# A helical minibinder against an archaeal Nmd3 N-terminal domain protein

The binder covered a patch where a loop and the start of a helix lie beside a set of β-strands, with proline, valine and tyrosine side chains set among polar ones. That surface belongs to an Nmd3 N-terminal domain-containing protein from Archaea, and the sequence used may be just one domain of it. Nothing here was measured: all structures and binding effects are computational predictions.

Target sequence: MVRSLVGKHNKYFEGILQLRNPNQKVVDFVNNDLKNGNIAVSKAEEVKNGVDYYLSDNDYTLALSKRLQQKFGGEVKISSTLHTKIRGKDAYRVTALFRLPSFSKGDLVDYGGDEFIVKAMGKDIVLIGHGKNTKKHHLRYREMSQIKKIDRENVED

Starting binder, 74 residues: DEEEEEEEEEFRFFLTAVALAAQGFAPDKKELRKLVKRYRKIARSNGNGKLTKKEFSQFKREVRAIAERAAAAQ

This is the structural model for those sequences.
Amino acid sequence: MVRSLVGKHNKYFEGILQLRNPNQKVVDFVNNDLKNGNIAVSKAEEVKNGVDYYLSDNDYTLALSKRLQQKFGGEVKISSTLHTKIRGKDAYRVTALFRLPSFSKGDLVDYGGDEFIVKAMGKDIVLIGHGKNTKKHHLRYREMSQIKKIDRENVED
Amino acid sequence: DEEEEEEEEEFRFFLTAVALAAQGFAPDKKELRKLVKRYRKIARSNGNGKLTKKEFSQFKREVRAIAERAAAAQ
């Protein structure tokens, strides 16, 4: 196990990665990414619907959140605050949230009372109408809470 | 909604294990399964399919103990 905290306090962290609604694939990706980057995790804490990882590097925290979005699709929210604790040196803390959607490409979903199929989850979410519905939408990931997966066991396509 | 509440507790068990593993403390899988089975029964006996705050705190302490024993055995 490799630590990147040489010369720093043992509880030191600069960034917080907030995983929300993760599945095993997301967790495996994060664990592998952290190992490959030799990034120290000073603390990890389960919370409602997720896990918070306390990481030693702001730029890495931000970059990891973007890699998660590129790999899986999902909402990313970034914030930063001035966290001054060392004389004459400003210290910033980055918080990056990644929320995994409760739906996947190919799923039947409800949006605004109509039924759609999730056609793509790339830079945005592409919905195409299902059945008699001819509508098409491009939605940002921050709008994904308006999309509800339909678990219709009795319906044939 | 007892089924939905049980799914939420299973997710909490998953997240607890994830947080410990991220800190380098992966518990033994067989011991963890036995522990989860016991606490699943406790949650069901509470009527709402969930552990109380005290019970969940105890669960977390026991998961940590399993992980610490696995690390000490190496």
């Amino acid at each position: 196990m490799v630590r990147s905290l040489v010369g720093k306090h043992n509880k030191y962290f600069e960034g917080i990665l907030q995983l929300r609604n993760p599945n095993q694939k997301v967790v495996d990706f994060v664990n592998n990414d952290l190992k490959n980057g030799n990034i120290a995790v000073s603390k990890a804490e389960e919370v409602k619907n997720g896990v918070d990882y306390y990481l030693s590097d702001n730029d890495y925290t931000l970059a990891l959140s973007k890699r998660l979005q590129q790999k899986f699709g999902g909402e990313v929210k970034i914030s930063s605050t001035l966290h001054t604790k060392i004389r004459g040196k400003d210290a910033y803390r980055v918080t990056a949230l990644f929320r995994l959607p409760s739906f996947s490409k190919g799923d039947l979903v409800d949006y605004g009372g109509d039924e759609f199929i999730v056609k793509a989850m790339g830079k945005d979410i592409v919905l195409i109408g299902h059945g008699k519905n001819t509508k098409k939408h491009h939605l940002r990931y921050r709008e994904m809470s308006q999309i509800k997966k339909i678990d219709r066991e009795n319906v044939e396509d | 909604d007892e089924e939905e509440e049980e799914e939420e507790e299973e997710f909490r068990f998953f997240l607890t294990a994830v947080a410990l593993a991220a800190q380098g403390f992966a518990p033994d899988k067989k011991e963890l399964r036995k522990l989860v089975k016991r606490y699943r029964k406790i949650a069901r006996s509470n009527g709402n399919g969930k552990l109380t705050k005290k019970e969940f705190s105890q669960f977390k302490r026991e998961v940590r103990a399993i992980a610490e024993r696995a690390a000490a055995a190496q």

In the starting model, the binder's helix 1 ran across the patch. Its Phe11, Phe14, Leu15 and Val18 covered the area around the target's Pro22, Val27 and Val51, while its Ala19, Ala22 and Gln23 lay against the strands. From helix 3, the binder's Lys60 formed a salt bridge with the target's Glu46.

Each trial made one mutation in the parent sequence, meaning the best design up to that point, and was compared with it.

## The contact face of helices 1 and 3

Trial 1 introduced asparagine in place of the binder's Gln23, which sharply lowered the predicted affinity. Glutamine had packed against the target's Lys43 and Ala44 and hydrogen-bonded to the Ala44 backbone, whereas the variant could not be placed with confidence. Asparagine has the same amide on a side chain one carbon shorter, so it may have fallen short of that backbone.

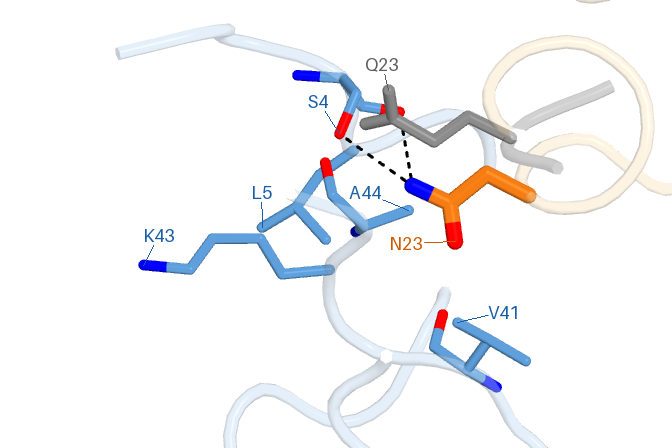
Asparagine in place of Gln23 near the target's Lys43 and Ala44, with the old side chain gray, the new one orange and target residues blue. Dashes in these pictures mark polar contacts in a single prediction; only those that persist from model to model count as bonds in the text.

Trial 2 tested tryptophan in place of the binder's Phe14, and its computed binding was judged far worse than the parent's. The phenyl ring had rested on the target's Asn23, Gln24 and Val27, where the loop enters the helix. No reliable binding mode emerged with tryptophan, whose larger double ring perhaps did not fit there.

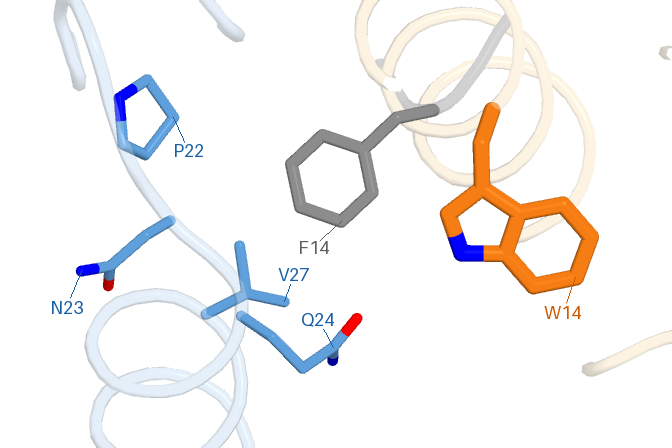
Tryptophan in place of Phe14, laid onto the parent's pose beside the target's Pro22, Asn23, Gln24 and Val27.

The trial 3 variant, with threonine in place of Phe56 in the binder's helix 3, showed much poorer predicted binding. Phe56 had only grazed the target's Glu46, yet the variant's position on the target became uncertain. So slight a contact hardly explains this, and the ring may have mattered more for packing the binder's own helices.

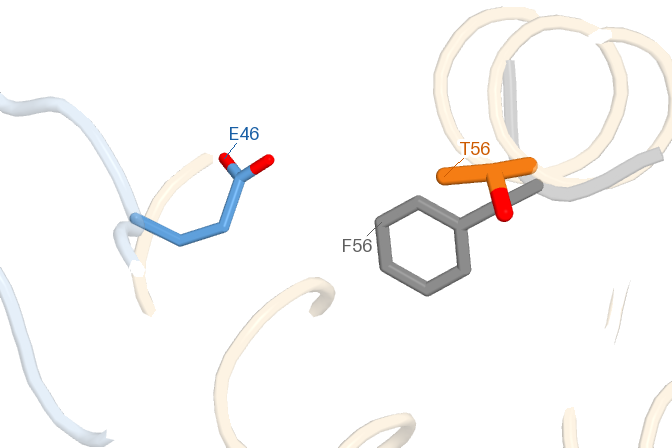
Threonine in place of Phe56, overlaid on the parent's pose near the target's Glu46.

In trial 4, tyrosine in place of the binder's Ala19 was very harmful to modelled binding. Alanine had sat against the target's strand at Ala44, Glu45 and Glu46, and tyrosine gave no dependable complex. A methyl group lets a helix approach a strand closely, and an aromatic ring probably needed more room than there was.

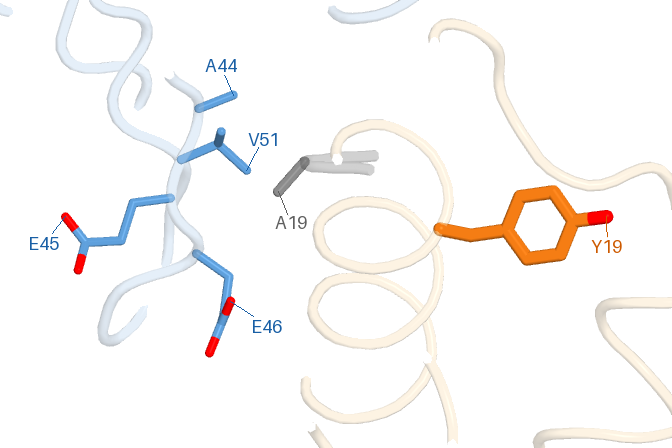
Tyrosine in place of Ala19, superimposed on the parent's pose with the target's Ala44, Glu45, Glu46 and Val51.

## The loop after helix 1

In trial 5, valine in place of the binder's Ala26 yielded a design predicted to grip the target more firmly than the parent. Neither residue made a lasting contact with the target, so direct contacts do not account for the gain. Valine's branched side chain might have restricted the loop or improved packing within the binder. This variant became the parent sequence.

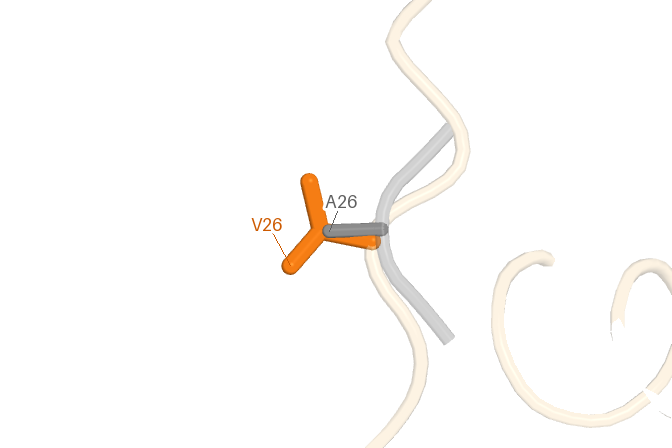
Valine in place of Ala26, with no target residue close enough to be drawn.

## The middle of helix 1

With methionine in place of the binder's Phe14 in trial 6, the modelled interface was plausibly far less stable. In this parent the ring lay on the target's Asn23 and Gln24, while the methionine variant had no well-defined placement. Methionine is hydrophobic, but it is flexible and lacks a flat face. Taken with the tryptophan result, this suggested that the site suited the particular size and shape of a phenyl ring.

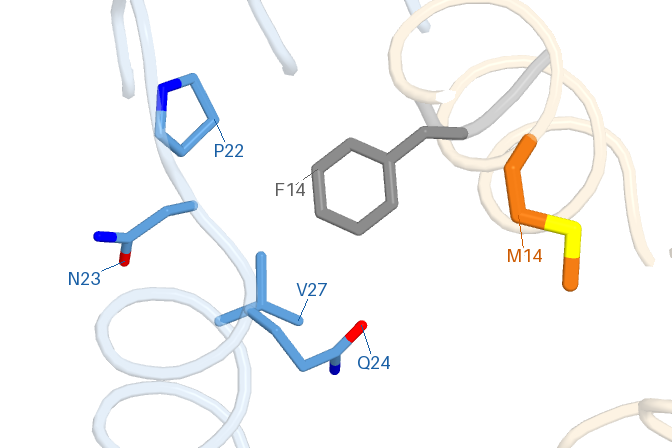
Methionine in place of Phe14, laid onto the parent's pose by the target's Pro22, Asn23, Gln24 and Val27.

Introducing tyrosine in place of the binder's Leu15 in trial 7 greatly reduced the expected affinity. Leucine had nestled among the target's Pro22, Asn49, Gly50 and Val51. Tyrosine kept those partners and also reached Glu46, but the binder's Phe11 came away from the target's Asn21 and Asn49, and the binder's Ala19 lost touch with Glu46. The larger ring seems to have gained its new contact at its neighbours' expense, perhaps by propping the helix off the surface.

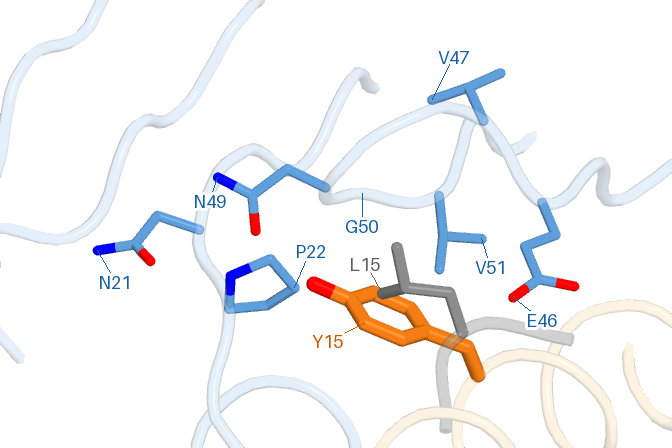
Tyrosine in place of Leu15 among the target's Asn21, Pro22, Glu46, Asn49, Gly50 and Val51.

Trial 8 put asparagine in place of the binder's Leu15, and the prediction rated it far below the parent. Leucine's fit between the target's Pro22 and Val51 gave way to an uncertain complex. Asparagine branches much as leucine does, but burying its polar amide against those nonpolar side chains would probably have been costly.

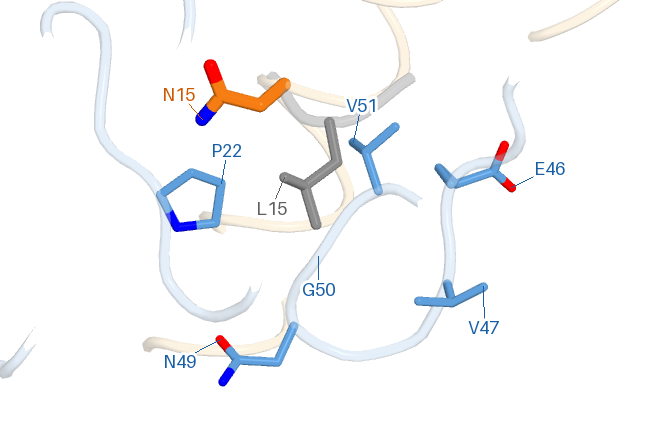
Asparagine in place of Leu15, overlaid on the parent's pose near the target's Pro22, Asn49, Gly50 and Val51.

The variant in trial 9, lysine in place of the binder's Ala19, showed much weaker computed binding. A positive charge might seem to suit the target's Glu45 and Glu46, which alanine had touched along with Ala44, but no trustworthy arrangement of the two proteins appeared. As with tyrosine, the likely problem was space, which a complementary charge could not make up for.

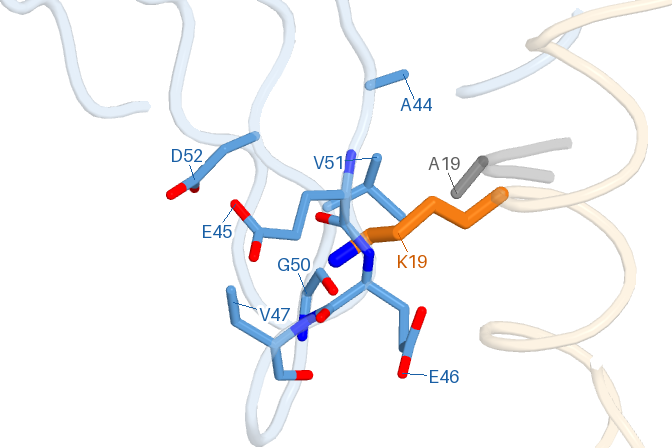
Lysine in place of Ala19, superimposed on the parent's pose beside the target's Ala44, Glu45, Glu46 and Val51.

## Helix 2 and the target's helix

For predicted binding, proline in place of the binder's Lys29 in trial 10 was severely harmful. Lysine, in helix 2, had made no persistent contact with the target. Proline packed against the target's Asp28, Asn31 and Asn32, but the binder as a whole had shifted. Its Phe11 left the target's Asn21 and Asn49 for Asn23, Gln24 and Val27, and its Phe14 lost the target's Asn23. Proline constrains the backbone, so it may have reshaped this part of the binder and favored a poorer alignment.

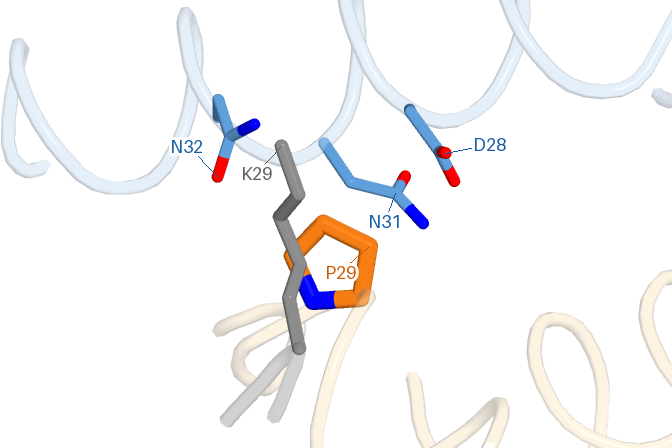
Proline in place of Lys29 near the target's Asp28, Asn31 and Asn32, with the old binder laid onto the new pose.

## Along the target's strands

In trial 11, isoleucine in place of the binder's Ala22 gave a design expected to hold the target far less firmly. Alanine had packed on the target's Tyr53, and the variant did not dock convincingly. Although isoleucine offers more nonpolar surface, its bulk begins right beside the backbone and may have crowded the tyrosine ring.

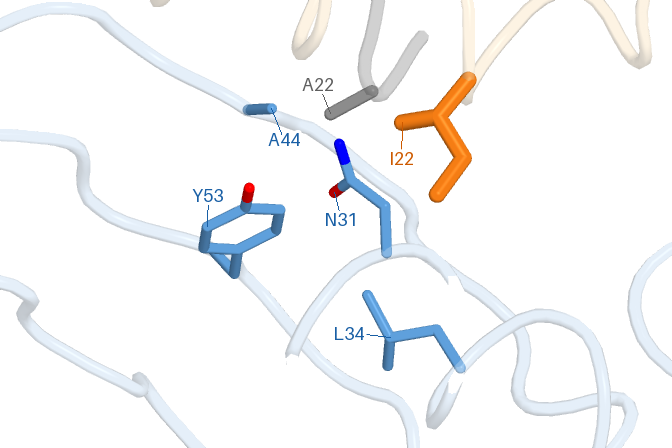
Isoleucine in place of Ala22 with the target's Asn31, Leu34, Ala44 and Tyr53.

After methionine went in place of the binder's Gln23 in trial 12, the computed interface looked much less stable. Glutamine's contacts with the target's Lys43 and Ala44 had no clear counterpart, because the variant's placement was unreliable. Methionine has similar reach but cannot reproduce the amide's hydrogen bond to the Ala44 backbone. Together with the asparagine trial, this implied that the position needed both the length and the polar tip.

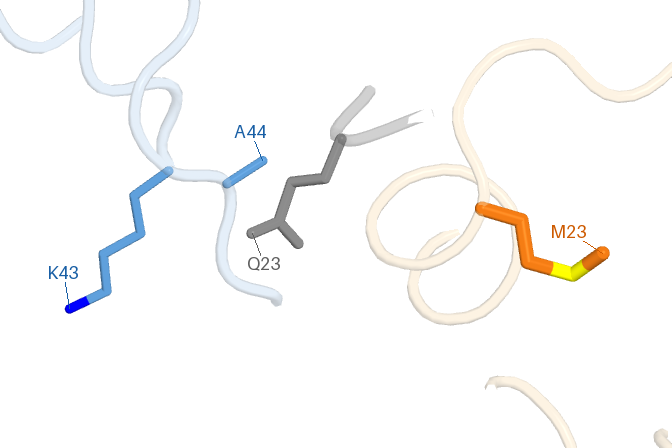
Methionine in place of Gln23, laid onto the parent's pose next to the target's Lys43 and Ala44.

Trial 13 introduced tyrosine in place of the binder's Ala19, this time in the parent carrying Val26, and predicted affinity fell steeply. The close fit of alanine against the target's Ala44, Glu45 and Glu46 was again replaced by an ill-defined complex. The loop mutation had apparently made no extra room along this strand.

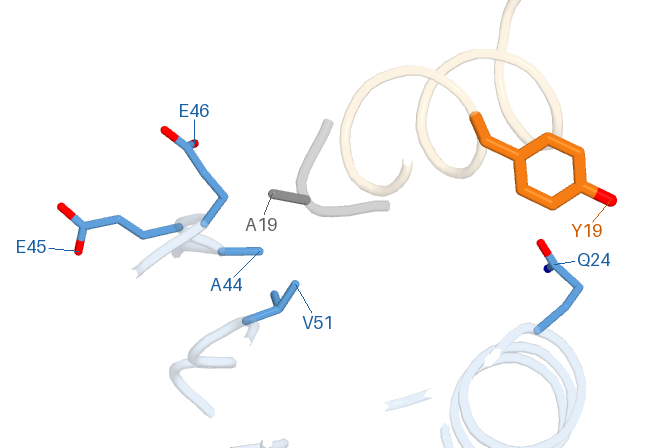
Tyrosine in place of Ala19, overlaid on the parent's pose with the target's Gln24, Ala44, Glu45, Glu46 and Val51.

Trial 14 compared tyrosine in place of the binder's Phe56 with the parent, and its modelled binding was judged far worse. In this parent Phe56 packed against the target's Glu46, but one added hydroxyl left the binding mode unresolved. That contact alone does not explain the loss. Since threonine had also fared badly, the position may have needed a large, wholly nonpolar side chain to support the fold.

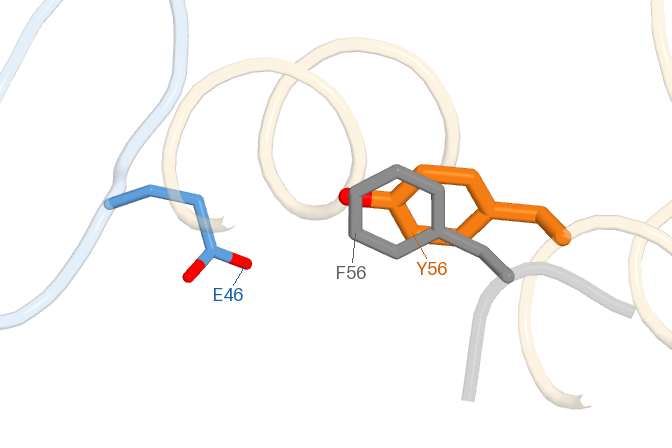
Tyrosine in place of Phe56, superimposed on the parent's pose near the target's Glu46.

## Around the target's Pro22, Val51 and Tyr53

With valine in place of the binder's Leu15, the trial 15 variant showed far poorer predicted binding. Leucine had bridged the target's Pro22 and the stretch from Asn49 to Val51, whereas valine produced no credible complex. Valine is nonpolar too, but it is shorter and less suited to a helix, and it probably could not fill the same space.

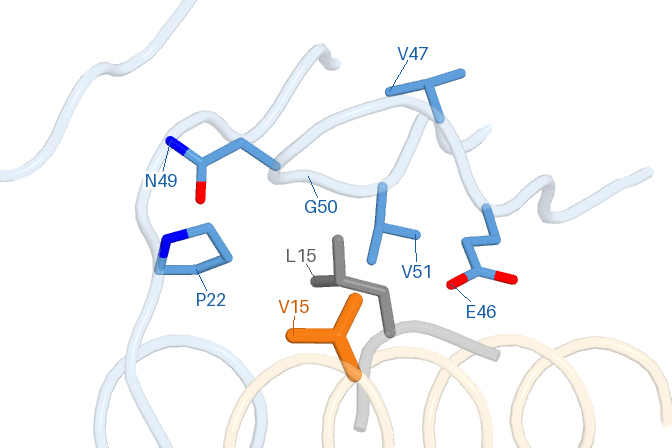
Valine in place of Leu15 among the target's Pro22, Asn49, Gly50 and Val51.

In trial 16, tyrosine in place of the binder's Ala22 was highly detrimental to computed binding. No well-supported contact, such as ring stacking, replaced alanine's packing on the target's Tyr53, since the whole placement was in doubt. As with isoleucine, the simplest inference was that the gap suited only a small side chain.

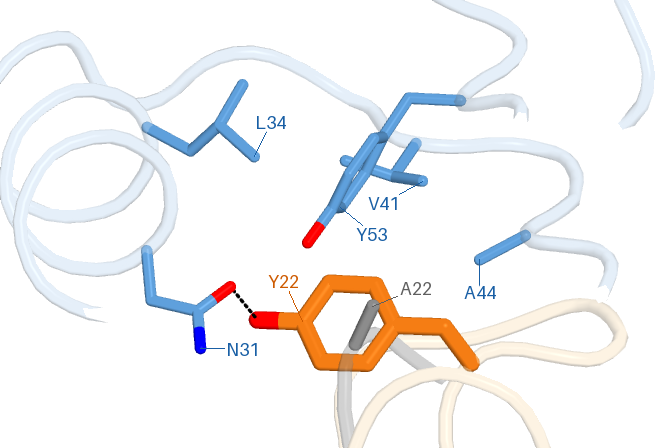
Tyrosine in place of Ala22 beside the target's Asn31, Leu34, Val41, Ala44 and Tyr53.

Alanine in place of the binder's Leu15 in trial 17 yielded a design with a much looser predicted grip than the parent. Without leucine against the target's Pro22, Asn49, Gly50 and Val51, the model found no convincing way to seat the binder. Alanine favors helices, so the loss more likely came from missing nonpolar bulk than from a weakened helix.

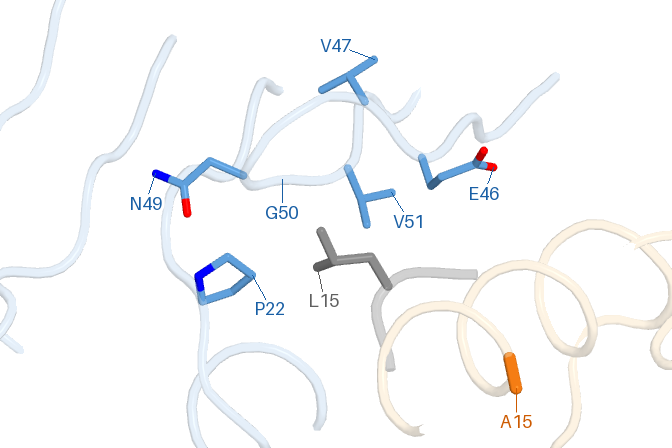
Alanine in place of Leu15, laid onto the parent's pose near the target's Pro22, Asn49, Gly50 and Val51.

With tyrosine in place of the binder's Phe11 in trial 18, the predicted interface was plausibly more stable. In this parent, phenylalanine had packed on the target's Asn21 and Asn49. Tyrosine kept both, also packed on Pro22, and formed a hydrogen bond to the Pro22 backbone. The gain probably came from retaining the ring while adding a hydroxyl where a polar partner was available. This mutation was carried forward.

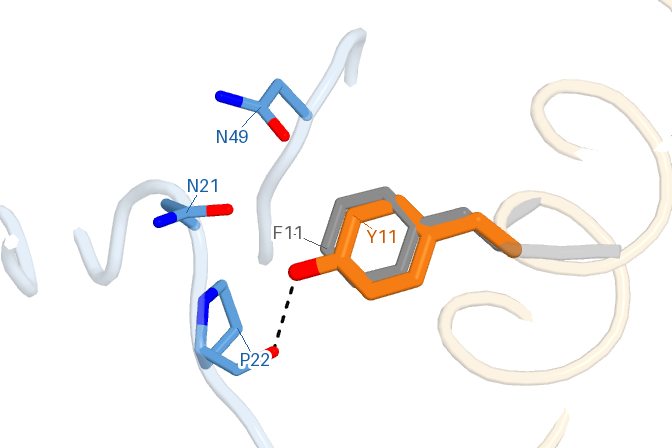
Tyrosine in place of Phe11 with the target's Asn21, Pro22 and Asn49.

## The whole interface

The best design combined valine in place of Ala26 with tyrosine in place of Phe11. It was predicted to bind far better than the starting binder, and its interface was modelled with confidence.

Final binder: DEEEEEEEEEYRFFLTAVALAAQGFVPDKKELRKLVKRYRKIARSNGNGKLTKKEFSQFKREVRAIAERAAAAQ

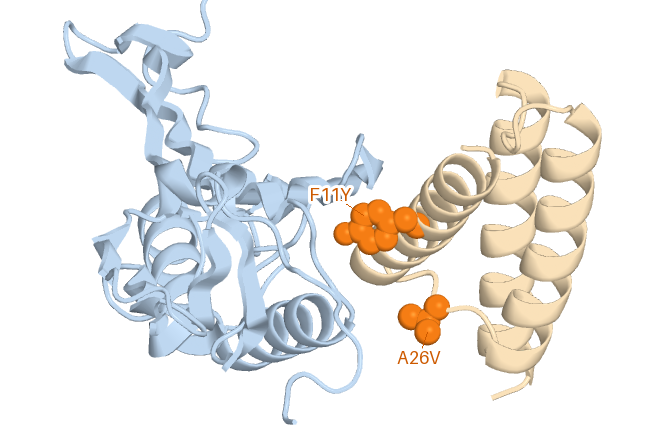
The whole final complex, with the target pale blue, the binder pale orange and the side chains that differ from the start as orange spheres.

The predictions favored a closely fitted helix with a backbone hydrogen bond to the target at each end of its contact face. The binder's Tyr11 supplied the one to Pro22, and its Gln23 the one to Ala44, where neither a shorter amide nor a nonpolar side chain served.

Between them, the models favored phenylalanine at binder position 14, against the target's Asn23, Gln24 and Val27. At position 15 they favored leucine, between the target's Pro22 and Val51, over smaller, polar or aromatic replacements. The binder's Val18 covered the target's Val27 and Val51 but was never varied. Positions 19 and 22 did best as alanine, facing the Ala44 to Glu46 strand and Tyr53 respectively.

Outside helix 1, the predictions favored valine at binder position 26 and phenylalanine at 56, possibly for the binder's own structure. They argued against proline at 29, against bulk at 19 or 22, and against new contacts that displaced those helix 1 already made.